# Varying a minibinder against YbeY, one residue at a time

The target, bacterial endoribonuclease YbeY: MREIDVQFATNDECPSETQIQHWALTALVQQKKNGALVIRVVDETEMTSLNYQFRKKNKPTNVLSFACQLPPSLKGDILGDIVICASVVAQEAKEQQKPIAAHWAHMVVHGVLHLLGHDHEKDDEATVMESEEVMILRELGFSDPYRVEHCDE

The starting design, a 66-residue minibinder: SSRRLPPLSKEEGLALIEEIYDGLEEVARRRGLSAREVTRIKMEILAELFEYYPEFFDEGVLKARV

Folding the sequences together gives this model.
Amino acid sequence: MREIDVQFATNDECPSETQIQHWALTALVQQKKNGALVIRVVDETEMTSLNYQFRKKNKPTNVLSFACQLPPSLKGDILGDIVICASVVAQEAKEQQKPIAAHWAHMVVHGVLHLLGHDHEKDDEATVMESEEVMILRELGFSDPYRVEHCDE
Amino acid sequence: SSRRLPPLSKEEGLALIEEIYDGLEEVARRRGLSAREVTRIKMEILAELFEYYPEFFDEGVLKARV
């Protein structure tokens, strides 16, 4: 069972519910994982509050993932929540000269991989997580977000 | 929040969730709720319990990642 509930809590421009669901579902399918999750699209005020509450950072960020850590018998099919700040994603896409849809898809996929237990605190963990992100994004039709400029690689 | 209650220990919080879920599962059987409906209701219950017991969720239930 795969359930992706999208909540829009901002008037900022953002992708459709169907697009967000497609990106998240593609990540779950590629990872061969099931489960239920919420993706909440928020403004900077709400993101700053969450980032301060859970990470003690008094600033917004692009995405926060809240993995459910209940014991398996209580966790059931629940993966957790992903919160995405639309204005931060748009600003980053502009700054990095990326298509807005590509950056959004990357943030959604990144959040899903965190809910599935991936991390990037250590270099070897980061390499694995980024590799999975690139594979999912390529299936979605997006280029590698970690390439800075074209080279022989 | 006006909804906050005294903190629960880890054992108390897990026991409370288990009790509520057991009640939900019995209602679900009687009313023929689908697995999707039950999962959605469980997510709503957890969100509401977070409002009453935020410390339990901050310390033991949610892991925040960037």
């Amino acid at each position: 069972m795969r359930e992706i509930d999208v909540q829009f809590a901002t008037n900022d421009e953002c992708p459709s519910e169907t697009q967000i669901q497609h990106w998240a579902l593609t990540a779950l399918v590629q990872q061969k994982k099931n489960g239920a999750l919420v993706i909440r699209v928020v403004d900077e005020t709400e993101m700053t509050s969450l980032n301060y509450q859970f990470r003690k950072k008094n600033k917004p960020t692009n995405v926060l993932s809240f993995a459910c850590q209940l014991p398996p018998s209580l966790k059931g099919d629940i993966l957790g929540d992903i919160v995405i700040c639309a204005s931060v994603v748009a600003q980053e896409a502009k700054e990095q000269q990326k298509p807005i849809a590509a950056h959004w898809a990357h943030m959604v996929v990144h959040g899903v991989l965190h809910l599935l237990g991936h991390d990037h605190e250590k270099d070897d963990e980061a390499t694995v997580m980024e590799s999975e992100e690139v594979m999912i994004l390529r299936e979605l039709g997006f280029s590698d977000p970690y390439r800075v400029e074209h080279c022989d690689e | 929040s006006s909804r906050r209650l005294p903190p629960l220990s880890k054992e108390e919080g897990l026991a409370l969730i288990e009790e509520i879920y057991d009640g939900l599962e019995e209602v679900a059987r009687r009313r023929g709720l689908s697995a999707r409906e039950v999962t959605r209701i469980k997510m709503e219950i957890l969100a509401e319990l977070f409002e009453y017991y935020p410390e339990f969720f901050d310390e033991g239930v949610l892991k925040a990642r960037v």

In the starting model, the binder's tail lay along a target strand, pairing its backbone with target S65, A67 and Q69. Its last residue, V66, made backbone hydrogen bonds to target H110, H114 and H120, while binder L62 and A64 rested against target F54 and F66. The binder's first helix covered target P71 and L74, and its second reached across a surface including target M1, E3, A36 and I78.

All structures and binding outcomes here were computed, not measured. Each trial made a single change to the current lead, the best design up to that point.

## Trial 1: G to H at position 60

Binder G60, in the third helix, only grazed target Q69. With histidine there, predicted target engagement improved greatly over the starting design, and this variant became the current lead.

H60 also did no more than graze Q69, so the contacts did not explain the gain. Replacing a flexible glycine may have steadied the backbone leading into the binder's strand.

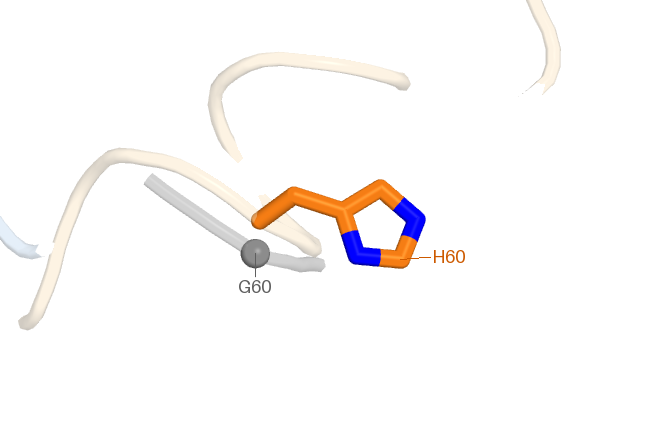
G to H at binder position 60, with the old residue gray and the new one orange; target residues, blue in the close-ups, were too distant to draw here. Only one of the repeated predictions is pictured each time, with dashes for its possible hydrogen bonds; some don't hold up in repeat predictions, and the text doesn't count them.

## Trial 2: R to M at position 36

Binder R36, in the second helix, lay against target E3 and formed a salt bridge with it. In a word, the prediction for methionine was worse, and R36 stayed.

M36 still touched E3 but had no charge to pair with it. That suggested the salt bridge contributed something that contact alone could not.

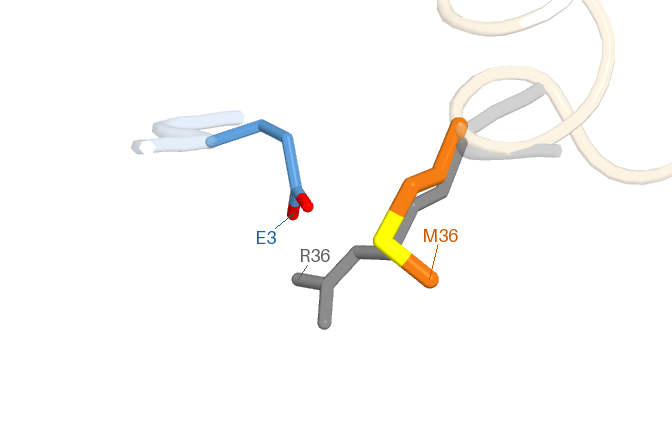
R to M at binder position 36, beside target E3.

## Trial 3: K to M at position 42

Binder K42, also in the second helix, brushed target I78. When methionine was tried, modelled binding dropped sharply, and the change was set aside.

M42 settled against I78, and binder I17 reached target L70. However, binder L14 lost target P71 and binder Y21 lost target L74. The closer local fit may have come at the cost of displacing the first helix.

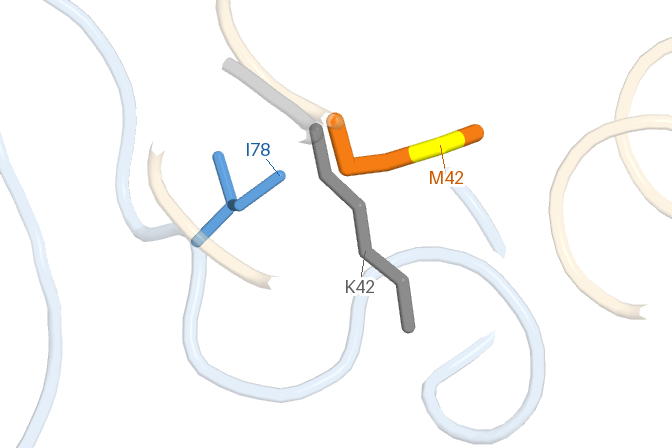
K to M at binder position 42, beside target I78.

## Trial 4: L to E at position 14

Binder L14, in the first helix, rested on target P71. The takeaway for glutamate was that predicted binding held steady, so the current lead kept leucine.

E14 touched target P71 and L74, and binder I17 picked up target L70. Glutamate's carbon stem could plausibly stand in for leucine while its charged tip stayed in water.

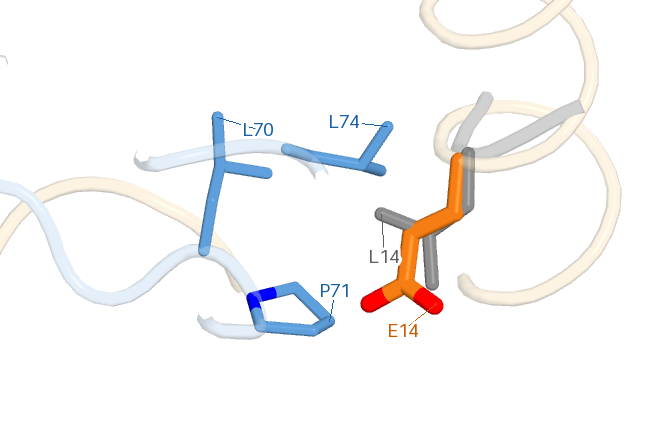
L to E at binder position 14, with target L70, P71 and L74.

## Trial 5: A to S at position 64

Binder A64, in the strand, was tucked against target F54 and F66. Serine greatly reduced predicted engagement relative to the current lead, and alanine stayed.

The variant could not be placed reliably on the target, leaving no new contacts to interpret. One possible reason was the cost of burying a hydroxyl beside aromatic rings without a good hydrogen-bond partner.

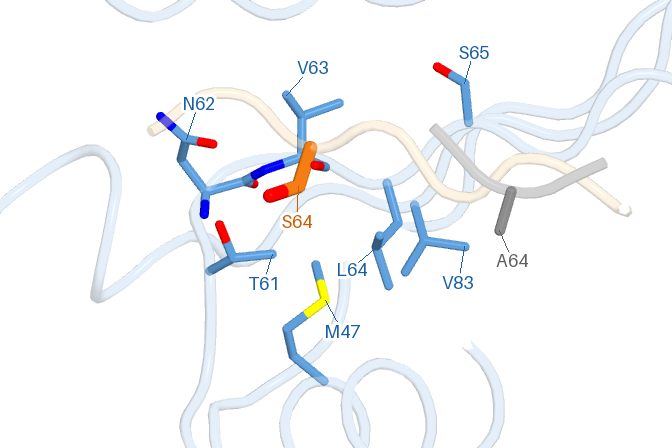
A to S at binder position 64, laid onto the earlier design's pose, with target residues including V63, L64 and S65.

## Trial 6: Y to F at position 21

Binder Y21, in the first helix, leaned on target L74. The one-word verdict on phenylalanine's predicted binding was better, and F21 joined H60 in the current lead.

The ring still met L74, although binder I17 no longer did. Phenylalanine is tyrosine without the hydroxyl, so it may have suited this nonpolar patch better, but no new contact accounted for the gain.

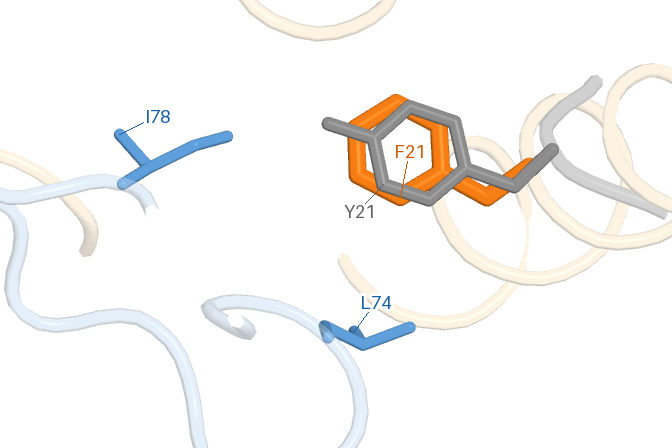
Y to F at binder position 21, with target L74 and I78.

## Trial 7: A to F at position 35

Binder A35, in the second helix, had only glancing contact with target M1. Trying phenylalanine sent computed binding far lower, so A35 remained.

F35 pressed against target M1 and D77. A large nonpolar ring may have shielded the charged D77 from water without offering it a partner. More contact did not make a better design.

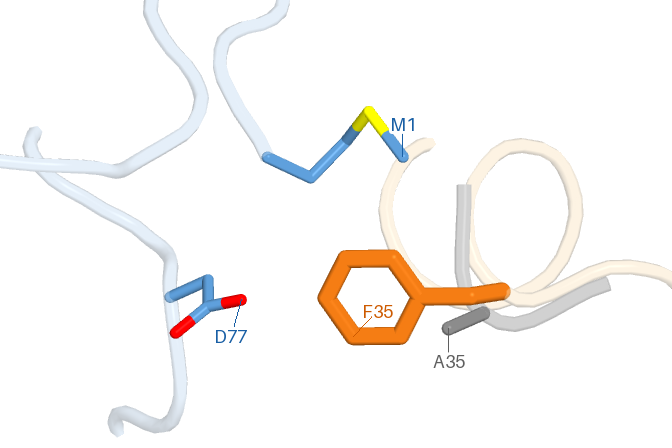
A to F at binder position 35, with target M1 and D77.

## Trial 8: H to D at position 60

Binder H60 sat just within reach of target Q69. For aspartate, the upshot was that predicted binding deteriorated badly, and histidine was retained.

No dependable bound arrangement emerged. Simply replacing glycine therefore seemed insufficient to explain trial 1. Aspartate's negative charge or its poor fit in helices might have unsettled this segment.

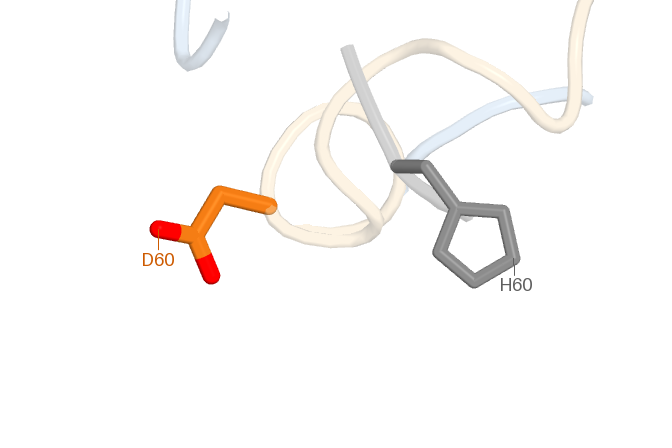
H to D at binder position 60, laid onto the earlier design's pose, with no target residue near enough to draw.

## Trial 9: F to H at position 50

Binder F50, in the second helix, touched target F54. With histidine, predicted engagement was comparable to that of the current lead, which kept F50.

H50 gave up F54 and only skimmed target Q53, while binder D58 gained a hydrogen bond to Q53. The new polar interaction may have offset the lost aromatic one.

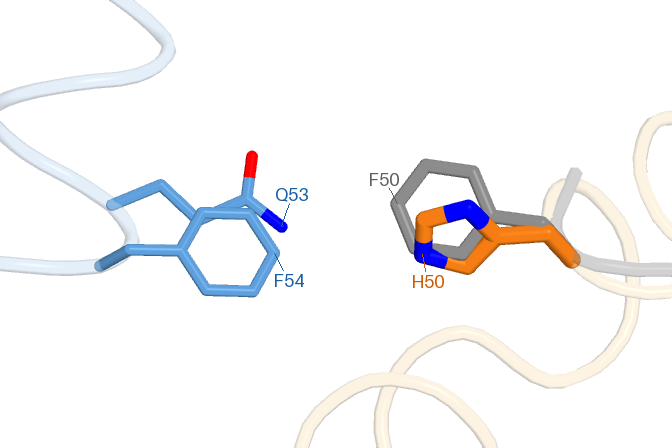
F to H at binder position 50, with target Q53 and F54.

## Trial 10: K to R at position 63

Binder K63, in the strand, paired its backbone with target A67 and lay against target Q69. Summed up in a word, arginine's predicted effect was neutral, and K63 stayed.

R63 preserved those contacts and added a salt bridge to target D119. That may have been worth little because binder R65 already paired with the same aspartate.

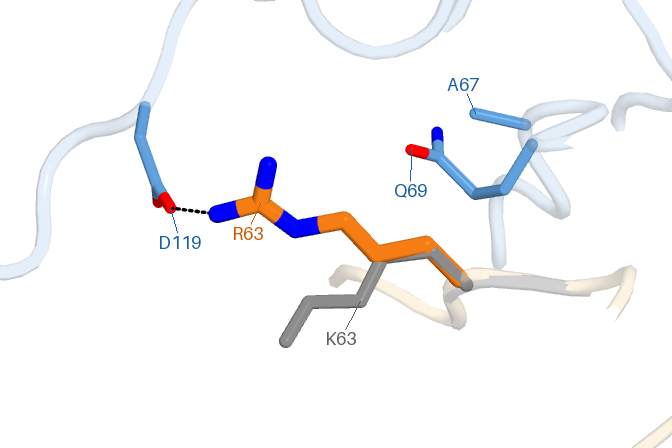
K to R at binder position 63, with target A67, Q69 and D119.

## Trial 11: T to H at position 39

Binder T39, in the second helix, lightly brushed target M1, A36, D77 and I78. Histidine was tried, and modelled binding fell steeply, so threonine remained.

H39 made fuller contact with those residues, but binder M43 lost its contact with target A36. The bulkier ring probably crowded this spot and disturbed the methionine a helical turn away.

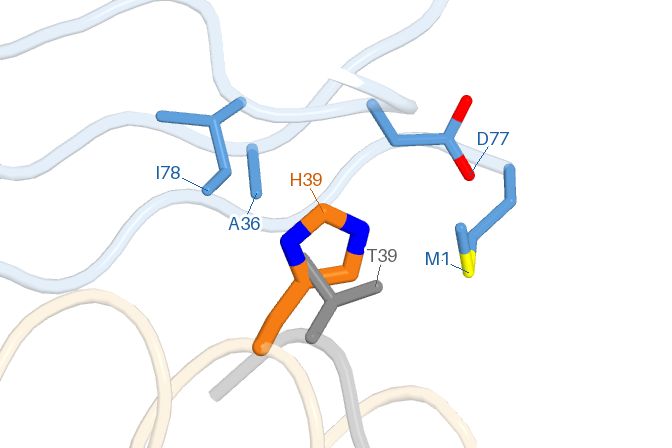
T to H at binder position 39, with target M1, A36, D77 and I78.

## Trial 12: L to W at position 14

Binder L14 still rested on target P71. The message from tryptophan was that predicted binding weakened greatly, and the change was dropped.

The model gave no trustworthy placement for this variant. Since glutamate had been tolerated here, the likelier problem was the size and rigidity of tryptophan, rather than the loss of leucine.

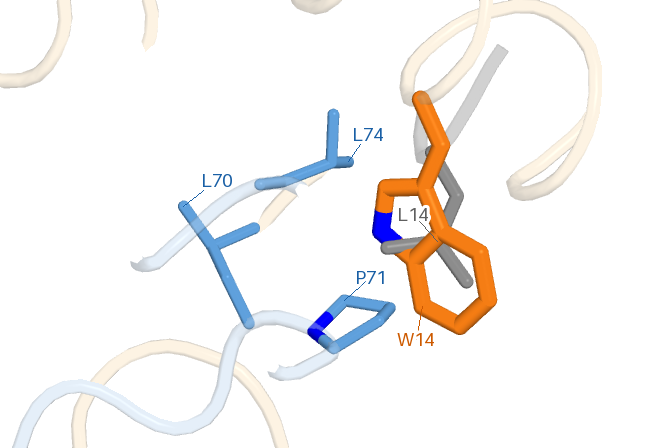
L to W at binder position 14, with target L70, P71 and L74.

## Trial 13: R to K at position 65

Binder R65, in the strand, paired its backbone with target S65, touched target H114 and D119, and formed a salt bridge with the latter. Lysine left predicted engagement about level with the current lead, so R65 stayed.

K65 fitted less closely against D119 but kept the salt bridge, backbone bond and H114 contact. Either positive side chain apparently served.

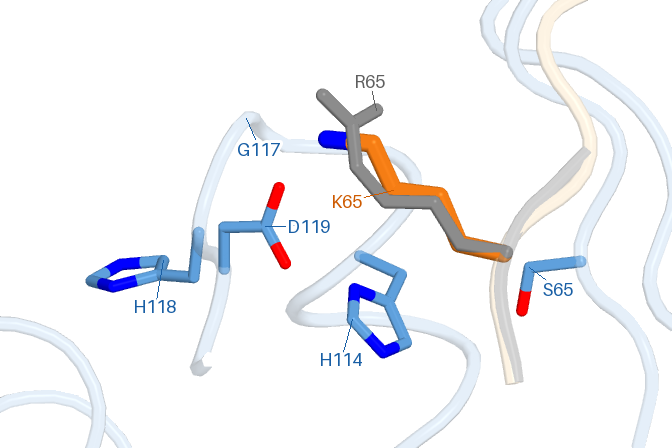
R to K at binder position 65, with target residues including S65, H114 and D119.

## Trial 14: A to R at position 64

Binder A64 presented just a methyl group to target F54 and F66. Put briefly, the prediction for arginine was far worse, and alanine was kept.

R64 touched F54 and hydrogen-bonded to its backbone but lost F66, and binder V66 lost its backbone bond to target H120. Together with the serine result, this suggested a position suited to something both small and nonpolar.

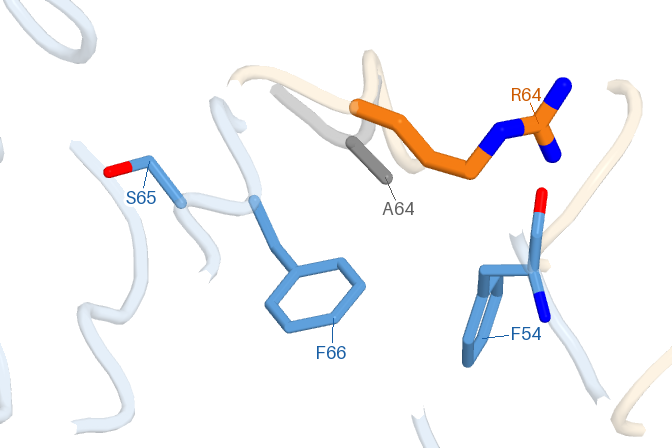
A to R at binder position 64, with target F54, S65 and F66.

## Trial 15: L to Y at position 62

Binder L62, in the strand, lay against target F54 in the current lead. With tyrosine tried in its place, computed binding held steady, and the change was not carried forward.

Y62 reached target F66 as well as F54. There seemed to be room for a ring, though no clear advantage over leucine.

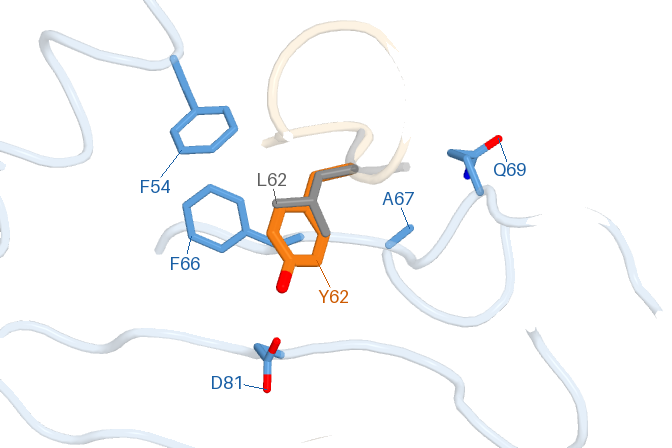
L to Y at binder position 62, with target residues including F54 and F66.

## Trial 16: D to I at position 58

Binder D58, in the third helix, sat against target F54. The takeaway for isoleucine was that predicted binding improved, and I58 entered the current lead.

I58 contacted target Q53 as well as F54. A branched hydrocarbon was probably a better neighbour for the phenyl ring than a carboxylate, which is costly to remove from water.

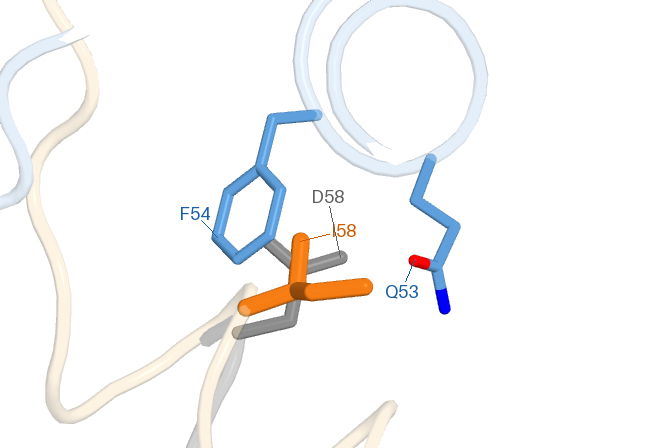
D to I at binder position 58, with target Q53 and F54.

## Trial 17: L to I at position 62

In the current lead, binder L62 now touched both target F54 and F66. Isoleucine gave comparable predicted engagement, so leucine stayed.

I62 kept the same partners, and binder F50 gained contact with target Q53. As with tyrosine, supplying nonpolar surface here seemed to matter more than its exact shape.

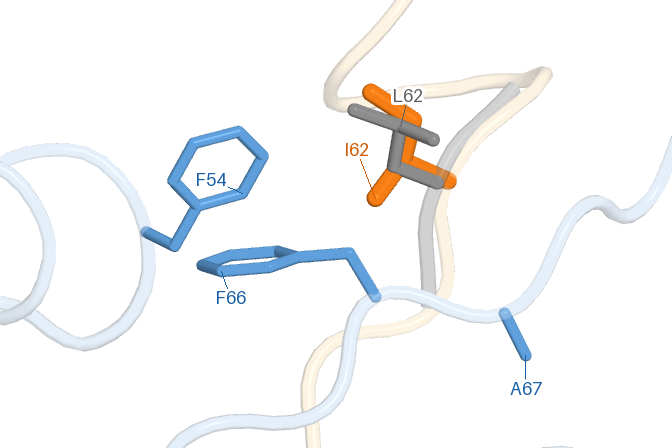
L to I at binder position 62, with target F54, F66 and A67.

## The resulting design

The best design overall: SSRRLPPLSKEEGLALIEEIFDGLEEVARRRGLSAREVTRIKMEILAELFEYYPEFFIEHVLKARV

It carried G to H at position 60, Y to F at position 21 and D to I at position 58. Its predicted binding was far better than the starting design's, and its interface was modelled with confidence.

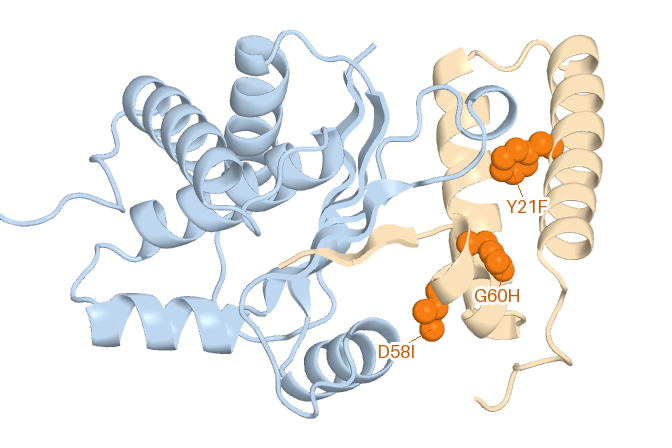
The whole final complex, with the target pale blue, the binder pale orange and the side chains that differ from the start as orange spheres.

## What YbeY wants from a binder

The predictions favored designs in which binder V61, K63 and R65 paired their backbones with target Q69, A67 and S65, bringing binder V66 to the target's histidines. Around target F54 and F66, they favored largely nonpolar binder residues: a small alanine at 64, isoleucine over aspartate at 58, and leucine, isoleucine or tyrosine at 62. Position 50 accepted phenylalanine or histidine, and positions 63 and 65 took lysine or arginine. Histidine was strongly preferred to glycine or aspartate at 60, despite making little contact.

On the first two helices, the models favored phenylalanine at binder position 21 against target L74, and a positive arginine at 36 opposite target E3. Binder M43 and L46 supplied further nonpolar contact but were never varied.

The predictions argued against large rings at binder positions 14, 35 and 39, methionine at 42, and serine or arginine at 64. Several of those changes added local contact while costing contacts elsewhere, so the favored side chains appeared to be those that matched the nearby chemistry and fitted the space available.